User: The target is muconolactone Delta-isomerase from Variovorax, possibly just one domain of it, and the binder is a 90-residue minibinder.

Target sequence: MQFMLNIDFTMPAHFTPQEALALRGLENAHALALMEQKVLLGIWRVVGRTSNFSLWQAPTLEALHATLSALPMFPFMKIQVTPLIEHPVAAAFAQHHEGGLA

Starting binder: DENEEIFELIEKLYEEAKEKAREKKENGEELSVKERIAVEAIKAIYEVFKEIYDNGEKIDKDSLYRIVAIAAKKNGDEILKKFLEILKKR

Structure prediction before any mutation:
């Protein structure tokens, strides 16, 4: 199953600049590993903000939640989840070109 | 000085992580996903605090401790756990 997430971050006010920067580094390290596992399929910066839209893959909502909960910045995330299914156009394109998104 | 001593500990942490990864490669082994995350986490800590140190800023020991604690908890990596114990003694 695929999910489009919109993730906003709110760093706690008591975090020092050094701590905030390093925490973001830890989050990026986890995200890289999740991309290698094909759990995180894509991630895009919202222009002018620290938020992202990201495409995730998990077998269930429970698995998605467990993965998100393991991220270093999870306590500071506000997450909107949009479940996705394959669009008929994408399916048709894959049928004709053998290189579809599925 | 204290800033230099702290940064030398961070350098040692990163060198230890790189050496361990290198030894696995030389033995024909691959890093597990968990080990890869730990190496990237240690690298991220090093790069952040290297910039702080190179700019002549004082490394905030409490901030370093809290970040290493988060990394050790999320990864369960022995190099990070060992480093956390070293930081507690200072």
């Amino acid at each position: 199953m695929q999910f489009m997430l919109n993730i906003d971050f709110t760093m706690p006010a008591h975090f020092t600049p050094q701590e905030a920067l390093a925490l973001r580094g830890l989050e990026n390290a986890h995200a890289l590993a999740l991309m290698e596992q094909k759990v995180l399929l894509g991630i895009w910066r919202v222009v002018g903000r620290t938020s992202n839209f990201s495409l995730w893959q998990a077998p269930t909502l429970e698995a998605l939640h467990a993965t998100l909960s393991a991220l270093p910045m999870f306590p500071f995330m506000k997450i909107q989840v949009t479940p996705l299914i394959e669009h008929p156009v994408a399916a048709a394109f894959a049928q004709h070109h053998e290189g579809g998104l599925a | 000085d204290e800033n230099e001593e702290i940064f030398e500990l961070i350098e040692k942490l990163y060198e230890e992580a790189k050496e361990k990864a290198r030894e696995k490669k030389e033995n024909g082994e691959e890093l597990s996903v968990k080990e890869r995350i730990a190496v990237e986490a240690i690298k991220a800590i090093y790069e952040v605090f290297k910039e702080i140190y190179d700019n002549g800023e004082k490394i905030d020991k409490d901030s370093l401790y809290r970040i290493v604690a988060i990394a050790a908890k999320k990864n369960g990596d022995e190099i990070l756990k060992k480093f956390l114990e070293i930081l507690k003694k200072r």

Where do they meet?

Model: The site runs along the target's helical stretch from Gln18 to Gln37, and includes Thr16 and a patch around Ser69, Ala70, Leu71 and Pro72. The binder faces it with its second and third helices and the loop between them. All structures and binding outcomes here are computer predictions, with nothing measured. Each variant is compared with the incumbent, the best design up to that point.

User: The binder's Ser63, in helix 3, hydrogen-bonds to the target's Thr16 and rests against Glu19. What does S63Y do?

Model: Predicted affinity falls sharply, and the model finds no reliable pose. A tyrosine ring probably needs more room than this spot offers. The starting design remains the incumbent.

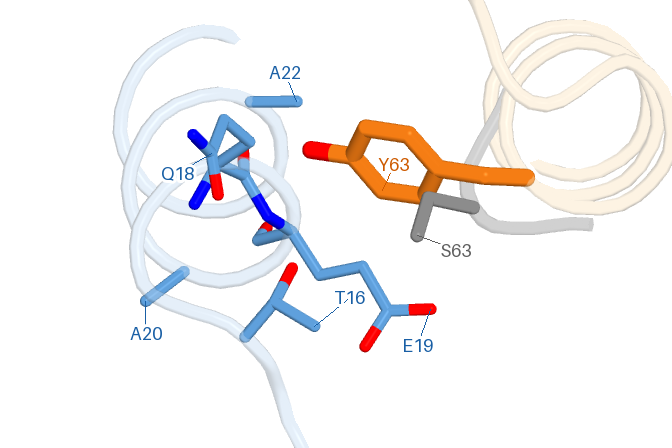
S63Y near the target's Thr16, Gln18 and Glu19, with the old side chain gray, the new one orange and target residues blue. Each close-up shows one of several predicted models, with close polar atoms joined by dashes; some don't hold up in repeat predictions, and the text doesn't count them.

User: The binder's loop residues Glu57 and Ile59 only graze the target's Gln18. What about E57Y with I59K?

Model: The pair is far less likely to bind, by the model, and its placement is uncertain. The mutations may disturb the loop, whose backbone hydrogen-bonds to Gln18, but their effects cannot be separated.

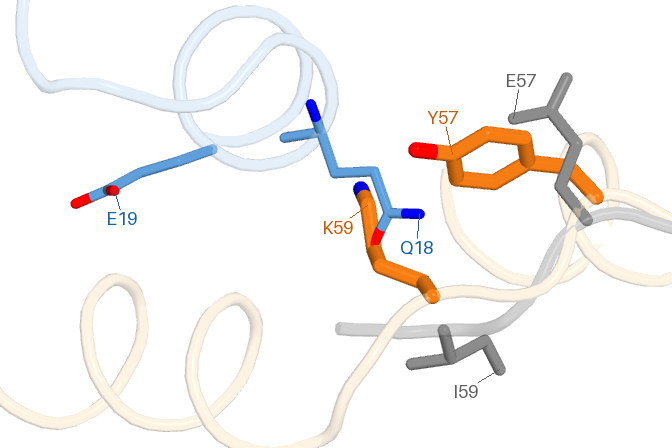
E57Y and I59K, overlaid on the earlier design's pose, near the target's Gln18 and Glu19.

User: The binder's Lys74, in helix 3, hydrogen-bonds to the target's backbone at Ser69 and Leu71 and lies against Ala70, Leu71 and Pro72. How does K74S fare?

Model: Predicted affinity is essentially unchanged, so the incumbent stays. Serine keeps only the contact with Pro72, and the contacts do not explain why losing the rest costs so little.

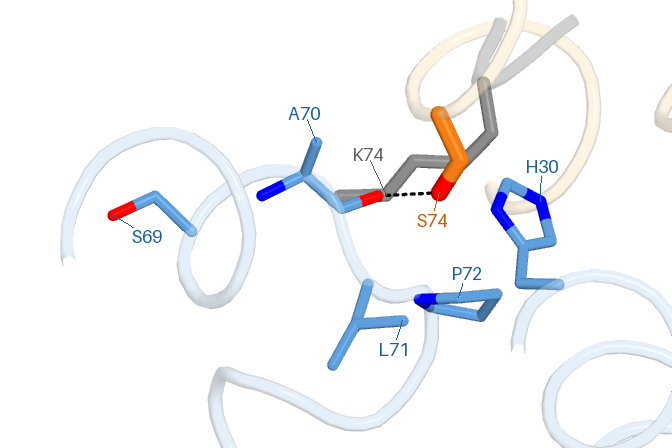
K74S with the target's Ser69, Ala70, Leu71 and Pro72.

User: In helix 2, the binder's Val48 sits against the target's Leu21 and Ala22. What happens with V48N?

Model: The variant is less likely to bind, by the model, and has no dependable pose. Asparagine's polar amide is probably a poor substitute for valine's compact hydrocarbon on this nonpolar patch.

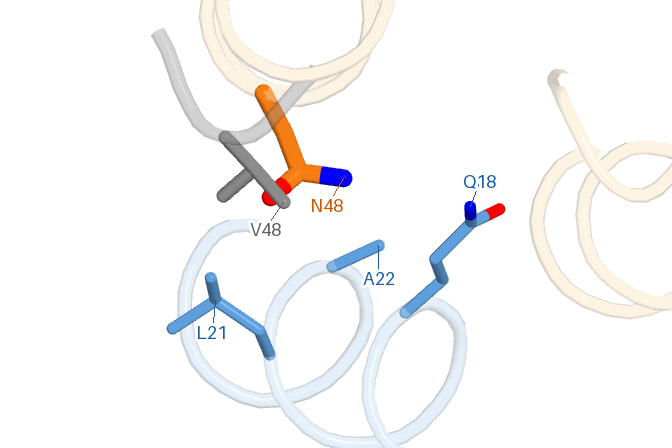
V48N beside the target's Gln18, Leu21 and Ala22.

User: The binder's Val33, also in helix 2, touches the target's Gln37. And V33D?

Model: Predicted affinity rises, and this variant becomes the incumbent. Asp33 still touches Gln37, while the binder loses the salt bridge from Arg36 to the target's Glu36 and the packing of Glu40 on the target's Ala29. Those changes do not explain the gain, though aspartate may suit a polar neighbour at the edge of the site.

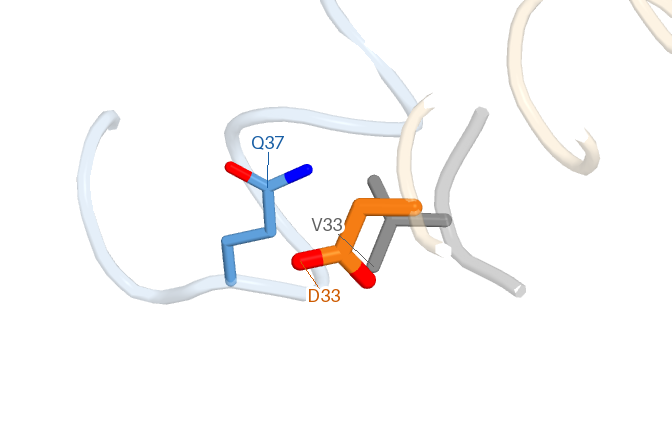
V33D next to the target's Gln37.

User: The binder's Ile67, in helix 3, contacts the target's Glu19, Ala22, Leu23 and Leu26, and Lys74 still reaches the backbone at Ser69 and Leu71. What comes of I67M with K74E?

Model: A steep fall in predicted affinity, with no trustworthy pose. Methionine may fill the central patch less well, and glutamate cannot donate lysine's hydrogen bonds. Either or both could be responsible.

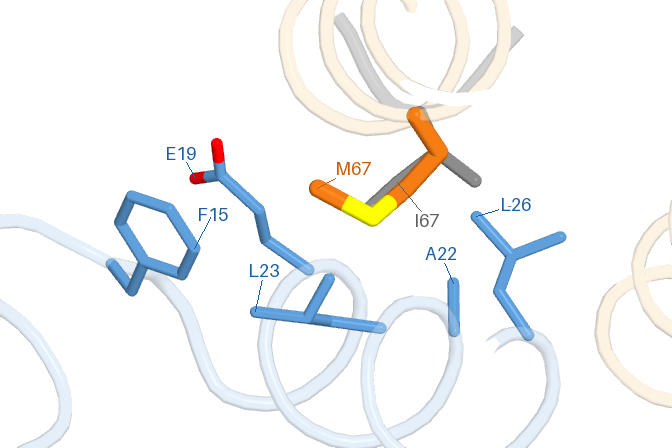
I67M among the target's Glu19, Ala22, Leu23 and Leu26.

User: What about K74S alone, now that the binder carries Asp33? Lys74 has the same partners as before.

Model: This time the variant is less likely to bind, by the model. Ser74 touches the target's Pro72 and hydrogen-bonds to the backbone of Ala70, but loses the bonds to Ser69 and Leu71. Lysine's reach seems useful in this background, though the earlier neutral result shows that its value varies. Lys74 stays.

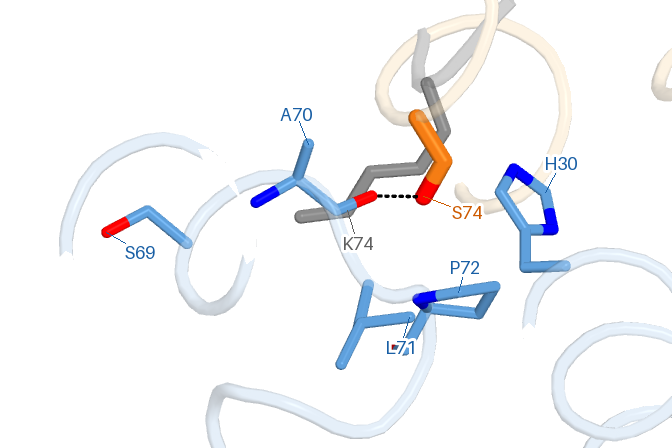
K74S in the Asp33 design, with the target's Ser69, Ala70, Leu71 and Pro72.

User: The binder's Ile52, in helix 2, leans on the target's Gln18, and Ile67 spans Glu19, Ala22, Leu23 and Leu26. How do I52E and I67L do together?

Model: Predicted affinity falls a long way. Glu52 still touches Gln18, but Leu67 no longer reaches Leu26. The binder also loses its loop backbone bonds from Lys58 and Asp60 to Gln18, and the bond from Ser63 to Thr16. Gains elsewhere, including a hydrogen bond from Asp33 to the target's Gln37, do not compensate. The loop end of the interface seems to loosen, though neither mutation can be singled out.

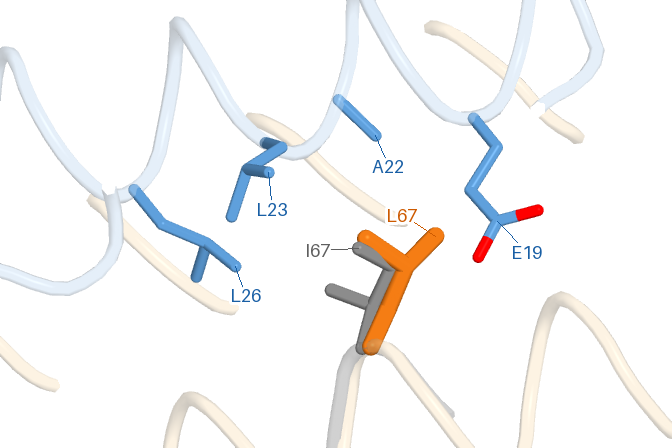
I67L with the target's Glu19, Ala22, Leu23 and Leu26.

User: The binder's Ala71, in helix 3, touches the target's Leu26. What is the effect of A71V?

Model: By the model, binding becomes less likely. Val71 still meets Leu26, but the binder's Ala44 shifts from the target's Gly25 to Leu26, and its Ile37 loses the target's Ala33. The added bulk may nudge the helices out of place.

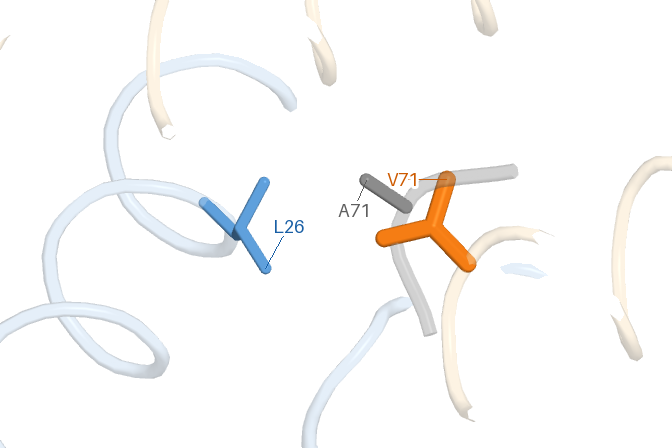
A71V against the target's Leu26.

User: Back at the binder's Lys74, with its bonds to the target's Ser69 and Leu71, what does K74N give?

Model: Predicted affinity falls. Asn74 only brushes the target's His30, Ala70, Leu71 and Pro72, although the binder's Glu40 regains contact with Ala29. Asparagine is probably too short to make lysine's backbone bonds.

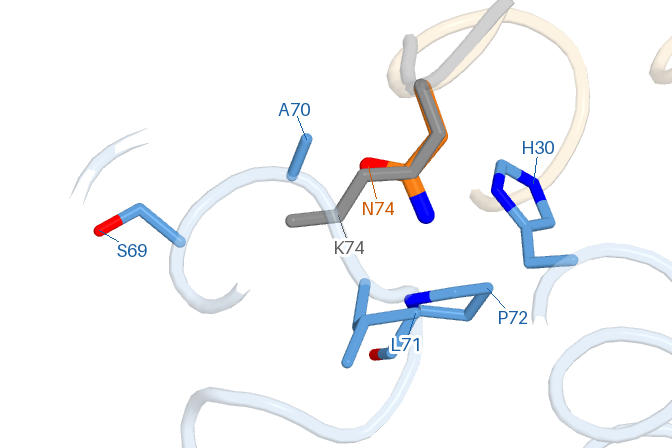
K74N near the target's His30, Ala70, Leu71 and Pro72.

User: The binder's Ile59 skims the target's Gln18, and Arg66, in helix 3, packs against Glu19 and forms a salt bridge with it. What about I59N plus R66K?

Model: This variant is much less likely to bind, by the model, and no clear pose emerges. Lysine keeps the charge but lacks arginine's broad hydrogen-bonding head, while asparagine removes a nonpolar side chain that may support the loop. Which matters more is unresolved.

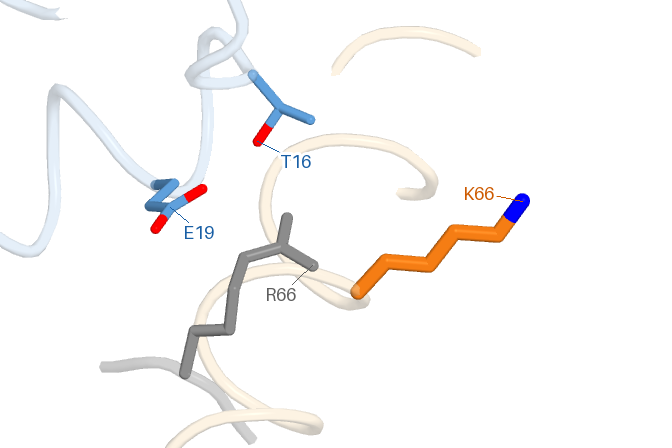
R66K, overlaid on the earlier design's pose, with the target's Thr16 and Glu19.

User: The binder's Ser63 still bonds to the target's Thr16 and touches Glu19. What does S63A do?

Model: Predicted affinity holds about level, and the incumbent keeps serine. Ala63 touches Glu19 without the Thr16 bond. The binder's Asp60 gains packing on Gln18, while its Ala44 loses Gly25, and its Ile45 and Ile67 lose Leu26. Taken with the tyrosine result, this suggests that small size matters more here than the hydroxyl.

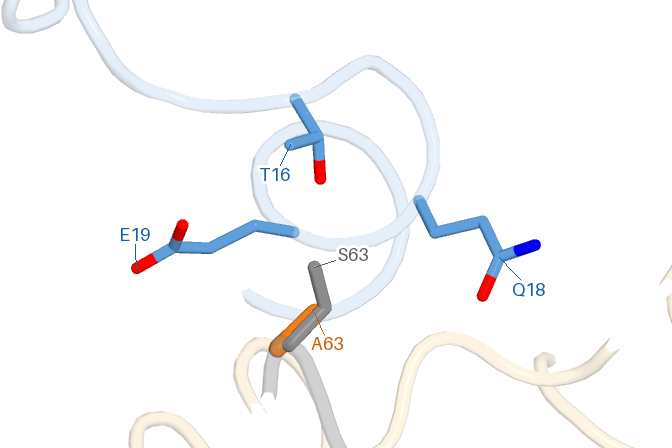
S63A with the target's Thr16, Gln18 and Glu19.

User: The binder's Ile70, in helix 3, lies against the target's Leu23 and Pro72. And I70W?

Model: The model rates it less likely to bind. Trp70 keeps both contacts, but the binder's Lys74 loses its hydrogen bond to the target's Leu71. The large ring gains no new partner and may displace the nearby lysine.

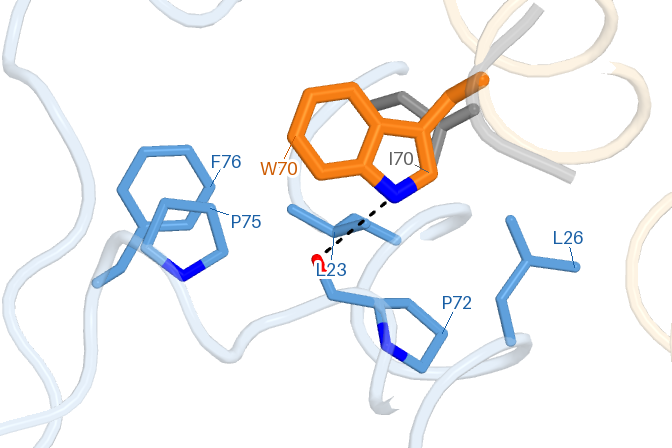
I70W near the target's Leu23, Leu26, Pro72, Pro75 and Phe76.

User: What happens when the binder's Val48, on the target's Leu21 and Ala22, is changed by V48Y?

Model: Predicted affinity falls heavily, and the model cannot place the binder with confidence. The helices probably sit too close here to admit an aromatic ring.

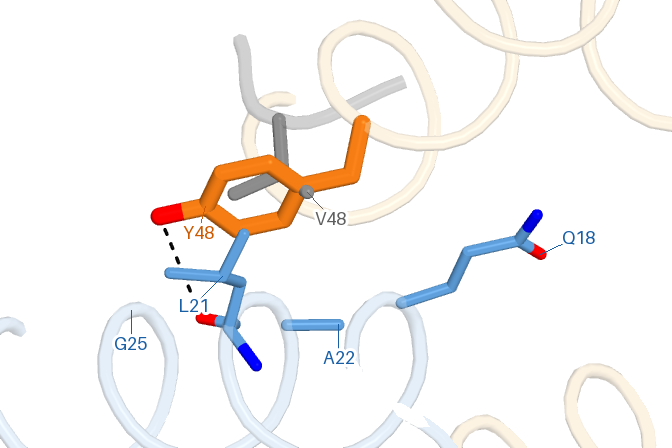
V48Y with the target's Gln18, Leu21, Ala22 and Gly25.

User: In the incumbent, the binder's Glu40, in helix 2, hardly touches the target's Ala29. How does E40K fare?

Model: It is more likely to bind, by the model, and becomes the incumbent. Lys40 lies along the target's Ala29, Leu32 and Ala33 and forms a salt bridge with Glu36. Lysine plausibly suits both features: its hydrocarbon stem covers the nonpolar surface, and its positive tip replaces a negative charge near the target's glutamate.

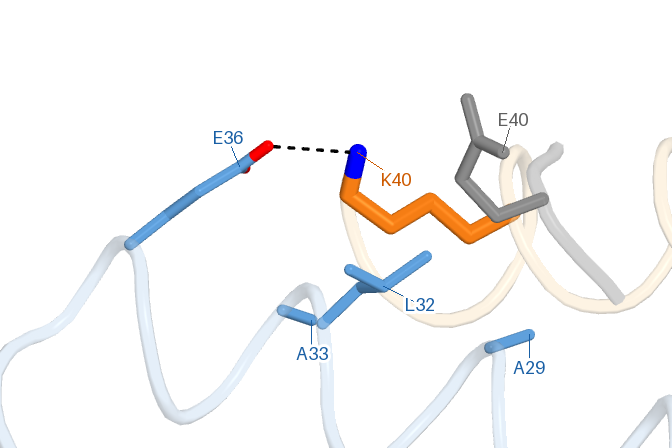
E40K with the target's Ala29, Leu32, Ala33 and Glu36.

User: The binder's Ala41, in helix 2, makes only glancing contact with the target's Leu26, Ala29 and His30. Its Lys73, in helix 3, has no consistent partner on the target. What about A41H with K73R?

Model: Predicted affinity rises, and both mutations enter the incumbent. His41 packs against Leu26 and His30 and hydrogen-bonds to His30, while Arg73 still has no lasting contact. The binder's Ala44 gains packing on Leu26 and its Ile70 on Pro72, though its Ile37 loses the target's Ala33. Histidine filling a gap is the likelier explanation, but no variant tests it alone.

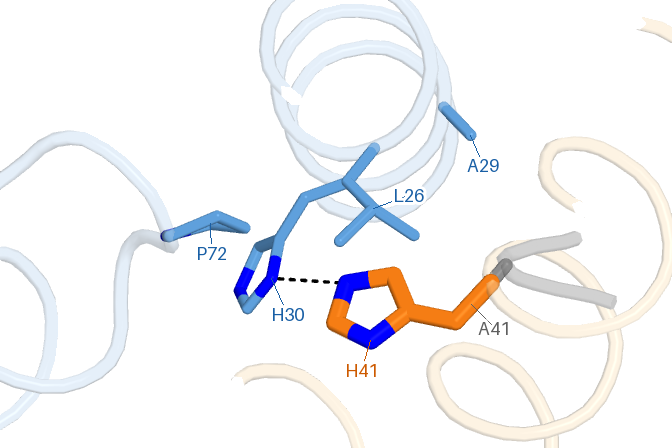
A41H with the target's Leu26, Ala29, His30 and Pro72.

User: The binder's Ile59 is just within reach of the target's Gln18, and its Ala71 touches Leu26. What comes of I59L with A71L?

Model: The pair is far less likely to bind, by the model, with no convincing pose. Crowding at position 71 would fit the valine result, but the loop mutation may also contribute.

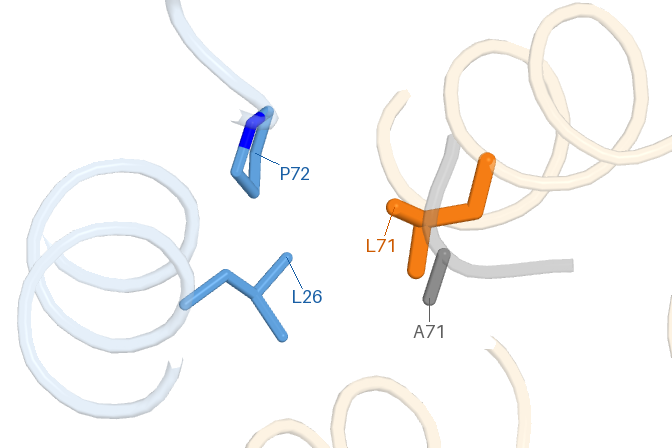
A71L near the target's Leu26 and Pro72.

User: And V48L, where the binder's valine rests on the target's Leu21 and Ala22?

Model: Predicted affinity falls sharply. Leu48 keeps both partners, but the binder's Ala44 loses Leu26 and its Phe49 loses Ala22. Even one extra carbon, with different branching, seems to hold the neighbours away from the target, so nonpolar character alone is not enough.

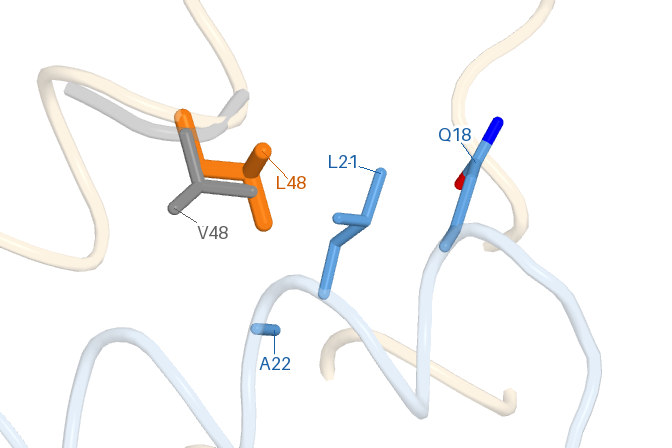
V48L beside the target's Gln18, Leu21 and Ala22.

User: Which design is best overall?

Model: The one carrying V33D, E40K, A41H and K73R. Its predicted affinity is far above that of the start, and the model is confident of its interface.

Final binder: DENEEIFELIEKLYEEAKEKAREKKENGEELSDKERIAVKHIKAIYEVFKEIYDNGEKIDKDSLYRIVAIAARKNGDEILKKFLEILKKR

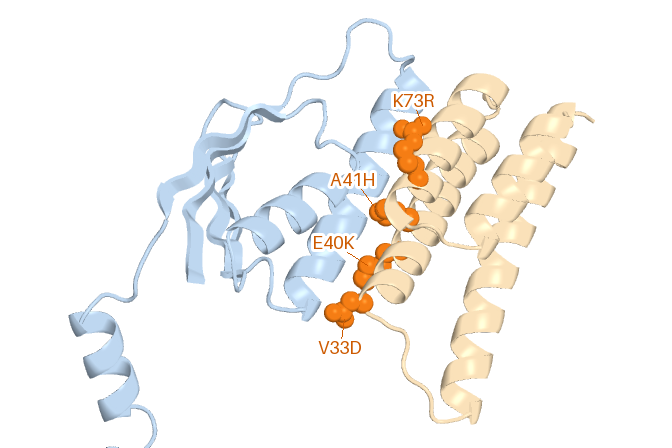
The whole final complex, with the target pale blue, the binder pale orange and side chains that differ from the start as orange spheres.

User: What does this target want from a binder?

Model: The predictions favor a close, mostly nonpolar fit over the target's Leu21, Ala22, Leu23, Gly25 and Leu26, supplied by the binder's Ala44, Ile45, Val48, Phe49, Ile67 and Ala71. Valine at 48 and alanine at 71 outperform the replacements tried. Isoleucine at 70, against the target's Pro72, is preferred to tryptophan.

Polar contacts surround that core. At one end, the binder's loop hydrogen-bonds to the target's Gln18, Arg66 pairs with Glu19, and position 63 accepts a small serine or alanine. At the other, the predictions favor the binder's Asp33 beside the target's Gln37 and Lys40 reaching its Glu36. The binder's His41 against His30 is supported only together with Arg73. At binder position 74, a long hydrogen-bond donor suits the target's backbone at Ser69 and Leu71, though its benefit depends on the background.

The main things to avoid are extra bulk at binder positions 48, 63, 70 and 71, and a polar residue at 48. Changes to Ile52, Glu57, Ile59, Arg66 and Ile67 also call for caution: every variant altering them has much lower predicted affinity, but each carries a second mutation.